# A nanobody against the helical face of a DjlA domain

The surface covered by our nanobody was a patch of helices with an adjoining loop, where charged side chains, mostly acidic, lay among aromatic and aliphatic ones. It belonged to a co-chaperone DjlA N-terminal domain-containing protein from Archangiaceae.

Here is the target: MTPSAEDRFNTEIIKLLLQVAWSDRQLTHAEHLVIFGLGRSWNVPEADLQSLLGALKAGGPLPEPDLAILRTRPDDVLEAARALAVSDGSFADSEKALIDRIKGMLSIP

And here is the starting nanobody: QVQLVESGGGLVQVGGSLRLSCVVSGSTFSDRTMGWYRQAPGKRREMVADIRSNGDTDYAGSVKGRFTISRDNAKKTSYLQMNNVKPEDTGVYYCRLGRFEPYWGQGTQVTVSS

Predicted structure:
């Protein structure tokens, strides 16, 4: 059975969050745990999480998120970004900087 | 403290109309997705409709063309206009703020009678 549209959307969110966190060329063990923990709590399919984890452990490249699907629900993407920003204070970016970067990637004003 | 309060439920005849309201307090509203869900006796809570800040909407197939979701950001209120109601629309209707870490209202009962 193919994953639902909701499952596909949630997987693309995790890809986006990983790409943003990876952009400083350092993904700590703590950041790794936070992002995959959010993915599990958001019911991202385990197979997708394991595939993403494999790519991360191999040193990249990380799969590109499907920005077209993410642009269909920008409020939800930004909600996910805010959840990441407040889950662990060890991330380098402020909430504002993270939100602004994601808005740029999604072409949101 | 975030609170969501539904109102407007009640008894409605088959084919009739009803308008539900959800007022939000204690949180930002205008940049968040609002949704309406329902739960019939013995069933899981299911999505009915949602509306994003830009006005885009999605509907469950069972209500498309009959129900309309809208929002008023100034009043921090979401509305569900229910037209041409059917017996299967009976249930408790909940509003929801957000998607991944949602806040829920207490629910309002809608009962469709023949």

Every structure and effect here was predicted by computation and judged at the interface, with nothing measured. Numbering runs sequentially along each chain, without an antibody scheme.

At the outset, the binder's CDR1 and CDR2 loops lay against target R73, D75 and D76, while CDR3 reached across target E79 toward N10 and W42. Each design was built from the best one so far, the baseline, and compared with it.

## CDR2, CDR3 and the surface around target R73

We began with D58->Y in CDR2 and F100->H in CDR3, and predicted affinity fell sharply. Binder D58 had formed a salt bridge with target R73, while F100 had nestled among target N10, I13, W42, D76, E79 and A80. Histidine is smaller and more polar, so it may have filled that space poorly. But the new complex could not be modelled reliably, and either swap could have been responsible.

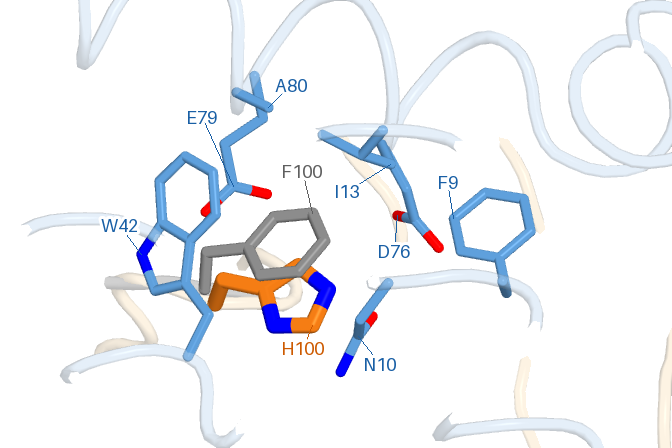
F100->H laid onto the earlier pose, with the old side chain gray, the new one orange, and target residues including I13, W42 and A80 blue. Each close-up shows one of several predicted models, with close polar atoms joined by dashes; the text follows the consensus of the predictions, so the two can differ.

With R52->H and N54->Y, both in CDR2, predicted affinity rose. Binder R52 had held its positive charge close to target R73. Histidine, usually neutral, kept the packing against R73 and D75 and added a hydrogen bond to D75. Binder N54 had lacked a steady partner, whereas tyrosine lay against target P74 and D75 and hydrogen-bonded to the backbone of T72.

Elsewhere, binder T33 gained a hydrogen bond to target D75, as did binder E101 to target W42, although binder D50 and D58 lost their salt bridges to R73. Less repulsion and better packing plausibly outweighed the losses. Both swaps entered the baseline.

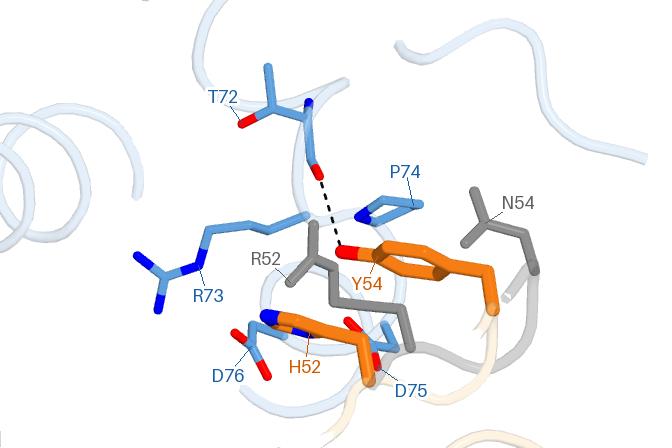
R52->H and N54->Y beside target T72, R73, P74, D75 and D76.

## CDR1 and CDR3 along the acidic helix

Next came T33->K in CDR1, with F100->M and E101->W in CDR3. Predicted affinity fell steeply. Binder T33 had hydrogen-bonded to target D75 and D76, F100 had rested against target F9 and W42, and E101 had bonded to that same tryptophan. Size and chemistry changed at all these positions, and no dependable pose emerged to show which mattered.

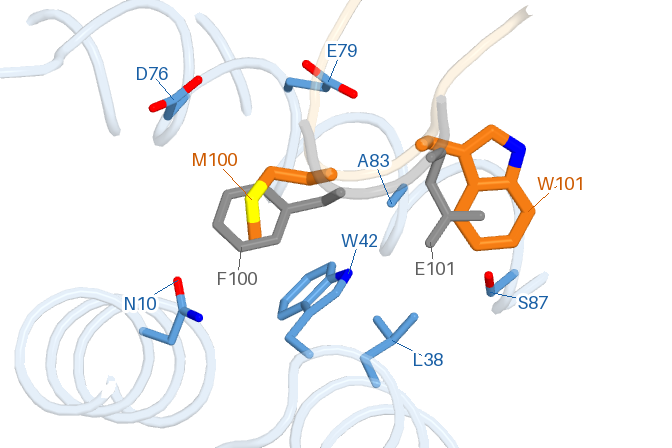
F100->M and E101->W near target L38, W42, E79 and A83.

Pairing T33->K with F100->H also brought a large fall in predicted affinity. You might expect lysine to suit the target's aspartates, but its long chain may not fit where threonine did. The loss of the phenyl ring beside target W42 was an equally plausible cause, and the binder's placement was too uncertain to tell.

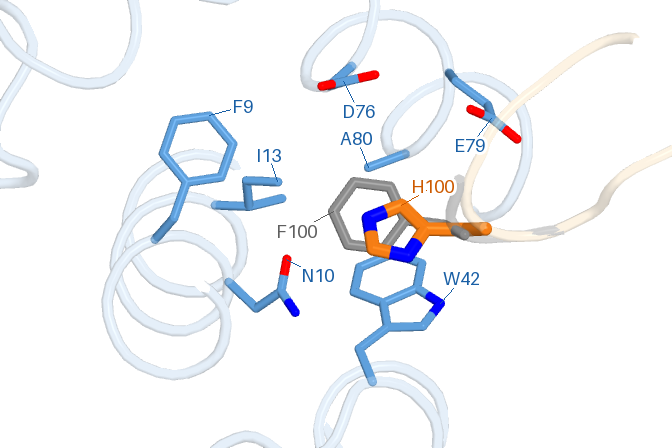
F100->H among target F9, N10, I13, W42 and A80.

When CDR3 took G98->A and R99->D, predicted affinity fell far below the baseline. Binder G98 had only grazed target E79, but R99 had formed salt bridges with target E6 and D76. Aspartate would put a negative charge among those acids, and alanine might restrict the loop. Without a trustworthy pose, both explanations remained inferences.

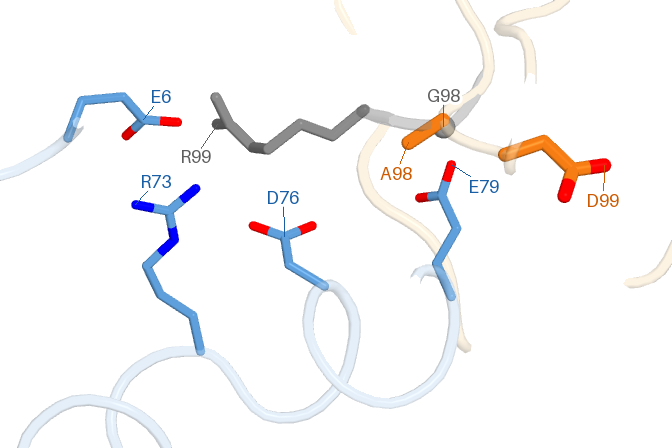
R99->D and G98->A laid onto the earlier pose, with target E6, R73, D76 and E79.

The next design combined H52->K in CDR2 with E101->D in CDR3, and its predicted affinity dropped heavily. Lysine brought positive charge back near target R73, replacing the histidine that had bonded to D75. Aspartate kept the charge of binder E101 but shortened its reach, perhaps too much for target W42. No clear binding arrangement was found.

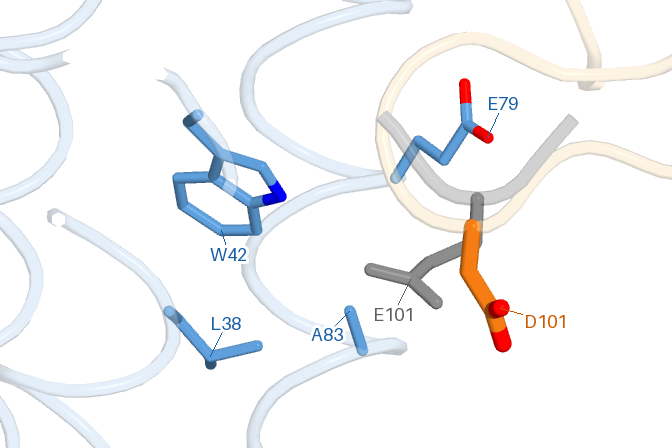
E101->D with target L38, W42, E79 and A83.

Then came a run of CDR3 swaps, G98->E, R99->S and F100->R. Predicted affinity plunged, and the pose became unreliable. The loop still held an arginine, but it had left the position that paired with target E6 and D76 for the one where a ring had met F9, W42 and A80. Where the charge sat probably mattered.

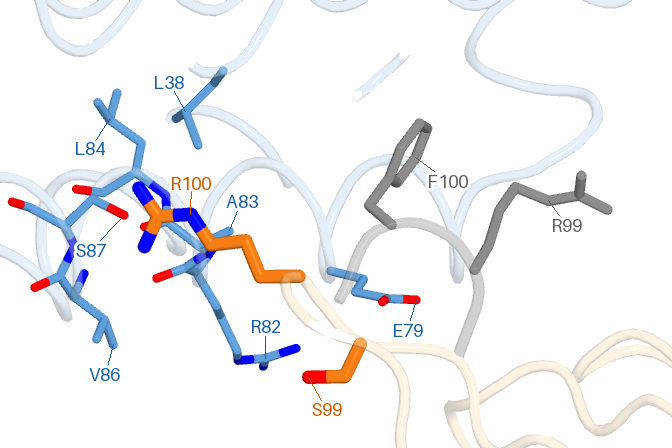
F100->R and R99->S laid onto the earlier pose, with target residues including E79, R82, A83 and V86.

For D31->E in CDR1 and G98->R in CDR3, the result was a steep fall in predicted affinity. Binder D31 had formed a salt bridge with target R82, which glutamate could in principle preserve. Arginine might have paired with target E79, but the loop may have needed glycine's small size or flexibility. The modelling gave no firm placement to check this against.

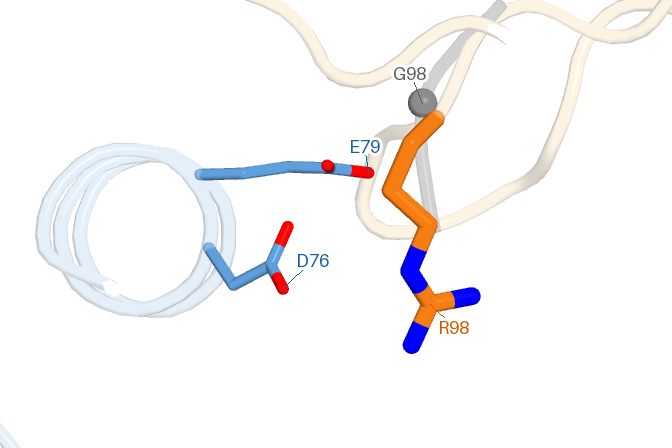
G98->R laid onto the earlier pose, beside target D76 and E79.

T33->D, Y54->K and R99->D changed every CDR at once, and predicted affinity fell a long way. Binder positions 33 and 99 had both engaged target D76, so aspartates there would be expected to repel it. Lysine also removed the ring that had covered target P74. The complex could not be placed with confidence.

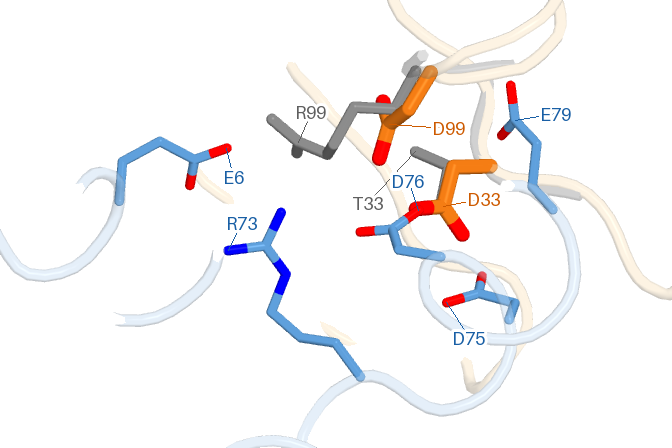
R99->D and T33->D laid onto the earlier pose, near target E6, R73, D75, D76 and E79.

## From target P74 across to W42

Another design carried R32->A and T33->I in CDR1, with Y54->F in CDR2. Predicted affinity fell sharply, though here there was a pose to inspect. Binder position 32 only brushed target D75, before and after. Isoleucine lost threonine's hydrogen bonds to D75 and D76, and phenylalanine kept its packing on target P74 but lost the bond to T72. Binder S53 lost a hydrogen bond to D75 as well. The fall may have reflected this combined loss of polar contacts.

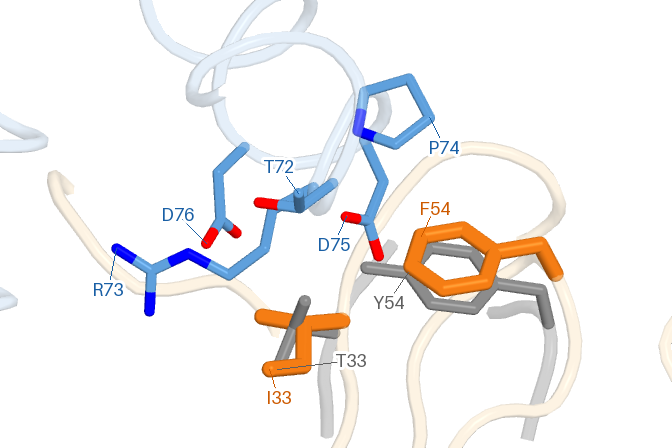
Y54->F and T33->I alongside target T72, R73, P74, D75 and D76.

After Y54->R in CDR2 and E101->M in CDR3, predicted affinity was far lower. Arginine merely skimmed target R71, T72 and P74, giving up tyrosine's close fit. Methionine lost the hydrogen bond to target W42, but kept the backbone bond to E79 and lay against E79, R82 and A83. Meanwhile binder D31 lost its salt bridge, and binder T33 and H52 their hydrogen bonds to target D75. Any benefit from methionine's packing was apparently outweighed.

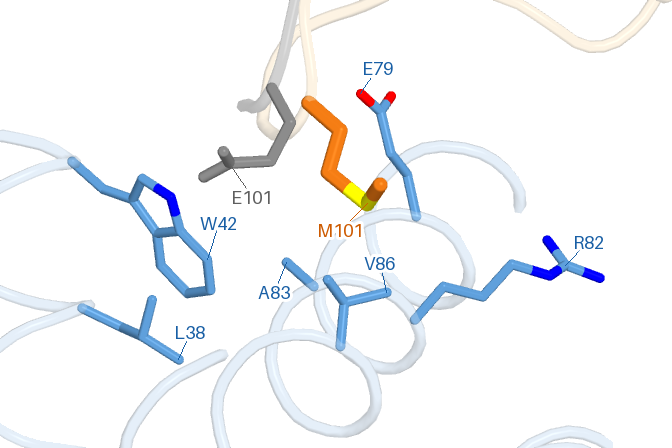
E101->M near target W42, E79, R82, A83 and V86.

S53->T in CDR2 came with F100->Y in CDR3, and predicted affinity rose. Threonine kept serine's packing and backbone hydrogen bond to target D75, while losing the side-chain bond. Tyrosine sat among target N10, I13, W42, D76, E79 and A80, adding a hydrogen bond to N10 and a backbone-mediated one with W42, although binder E101 lost its own bond to W42.

A ring with a polar tip seemed well suited to this partly polar pocket, but its contribution could not be separated from threonine's. Both swaps were carried forward.

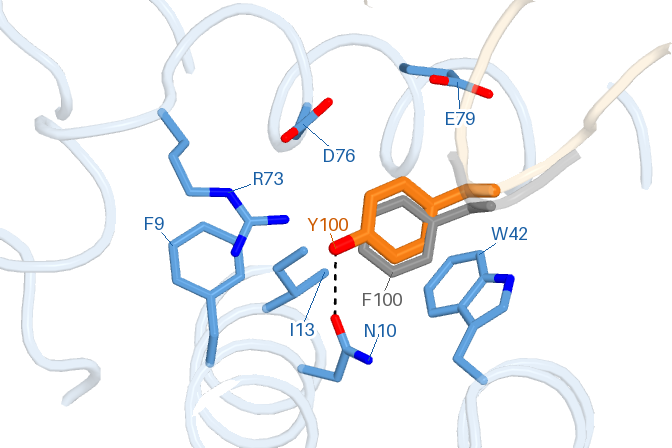
F100->Y among target F9, N10, I13, W42, R73, D76 and E79.

## The target helix from D75 to V86

We then had R32->I and T33->D in CDR1, with R99->T in CDR3. Predicted affinity fell greatly, and no reliable pose remained. Binder R32 had made only a glancing contact with target E79. The other swaps removed the salt bridge to target D76 and put an acid near D75 and D76, probably worsening the charge match.

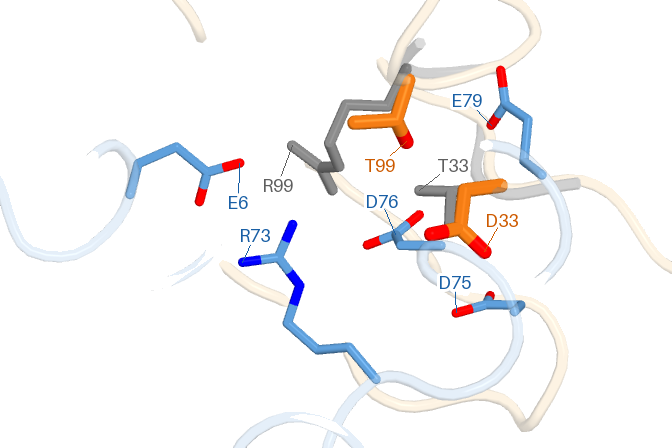
R99->T and T33->D laid onto the earlier pose, with target E6, R73, D75, D76 and E79.

Y54->N in CDR2 and R99->S in CDR3 together sent predicted affinity steeply down. Asparagine gave up the ring against target P74 and D75, and serine could not replace arginine's salt bridge to target D76. The new geometry was uncertain, so this design alone could not apportion the loss.

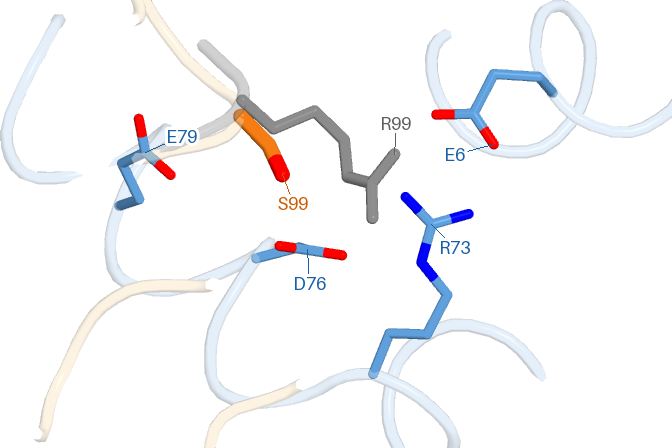
R99->S laid onto the earlier pose, beside target E6, R73, D76 and E79.

Y54->N appeared again with E101->L and P102->L in CDR3, and predicted affinity rose. Binder L101 kept the backbone hydrogen bond to target E79 and extended its packing from A83 to R82 and V86, a plausible home for a branched hydrophobic side chain. Binder P102 had scarcely reached E79, and neither L102 nor N54 made a lasting contact.

The surroundings shifted too. Binder D31 traded its salt bridge for packing against target D75, and binder T33 lost its hydrogen bonds. Binder R32 settled against target E79, while Y100 gained a hydrogen bond to target R73. All three swaps joined the baseline. Since tyrosine at 54 was dispensable here, R99->S became the likelier cause of the previous fall.

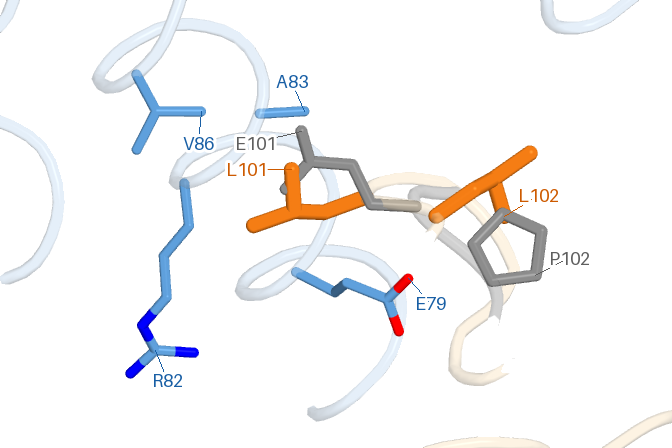
E101->L and P102->L with target E79, R82, A83 and V86.

With Y100->F and L101->D in CDR3, predicted affinity fell sharply. Phenylalanine lacked the hydroxyl through which binder Y100 had bonded to target E6, N10 and R73, and aspartate put charge where leucine had met A83 and V86. Earlier baselines had tolerated phenylalanine, which cast suspicion on aspartate, but there was no credible pose to confirm it.

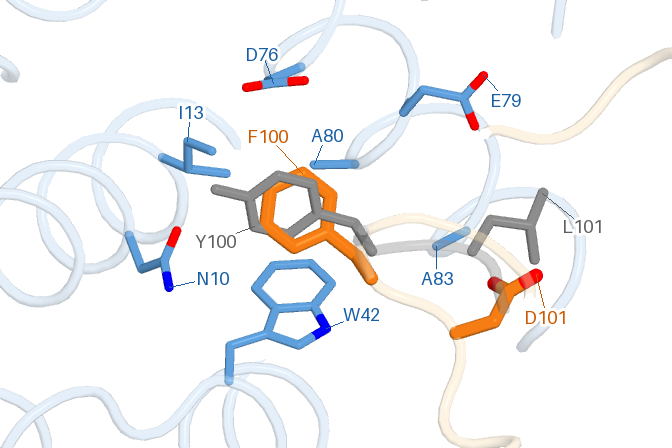
Y100->F and L101->D near target N10, I13, W42, E79 and A83.

D31->F in CDR1 and L101->N in CDR3 produced a large fall in predicted affinity. Phenylalanine may have been too bulky where binder D31 had touched target D75, and asparagine offered little nonpolar surface to target A83 and V86. The binder's position was unresolved, leaving both possibilities open.

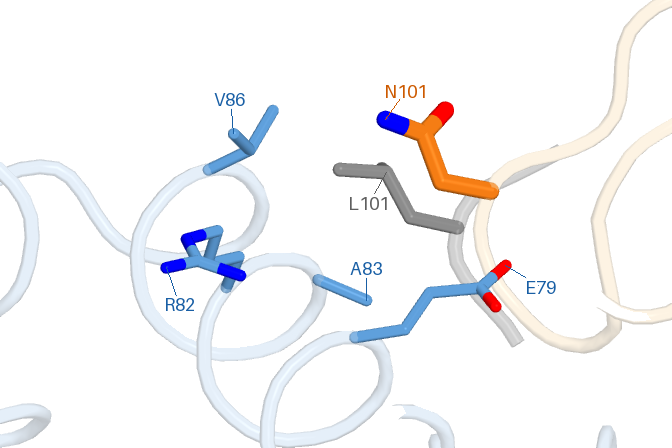
L101->N beside target E79, R82, A83 and V86.

## The interface as a whole

The best design carried R52->H, S53->T, F100->Y, E101->L and P102->L, with position 54 back at its original asparagine. Its interface was confidently modelled, and its predicted affinity stood far above the start.

Its sequence was: QVQLVESGGGLVQVGGSLRLSCVVSGSTFSDRTMGWYRQAPGKRREMVADIHTNGDTDYAGSVKGRFTISRDNAKKTSYLQMNNVKPEDTGVYYCRLGRYLLYWGQGTQVTVSS

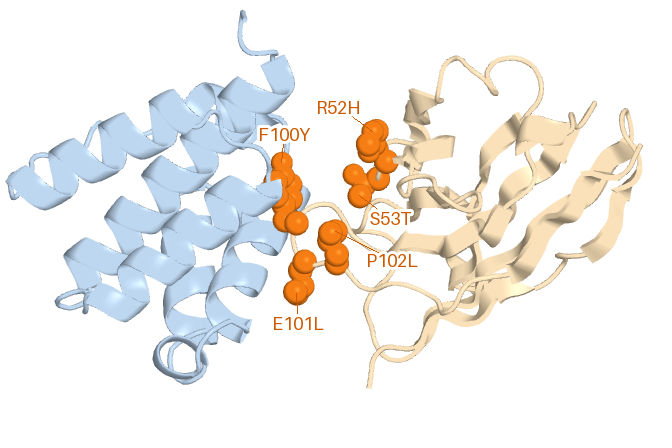
The whole final complex, with the target pale blue, the binder pale orange, and side chains that differ from the start as orange spheres.

So what did this target want? The predictions favored an interface carried by binder positions 99 to 101, each making a backbone hydrogen bond to target E79. At 99 they favored arginine, pairing with target E6 and D76 despite the nearby R73. At 100 they favored a large aromatic ring against target I13, W42 and A80, with tyrosine's hydroxyl reaching polar neighbours. At 101 they favored leucine against target R82, A83 and V86, although hydrophobicity was no guarantee, since designs with methionine or tryptophan there fared poorly.

Around that core, binder D31 and R32 supplied packing, and the favored designs kept threonine at 33 and glycine at 98, with histidine at 52 in place of a positive charge near target R73. The predictions argued against replacing binder R99, pointing new acids at target D75 and D76, or putting short polar residues at 101. Every swap was made alongside others, so these preferences remain inferences from combinations.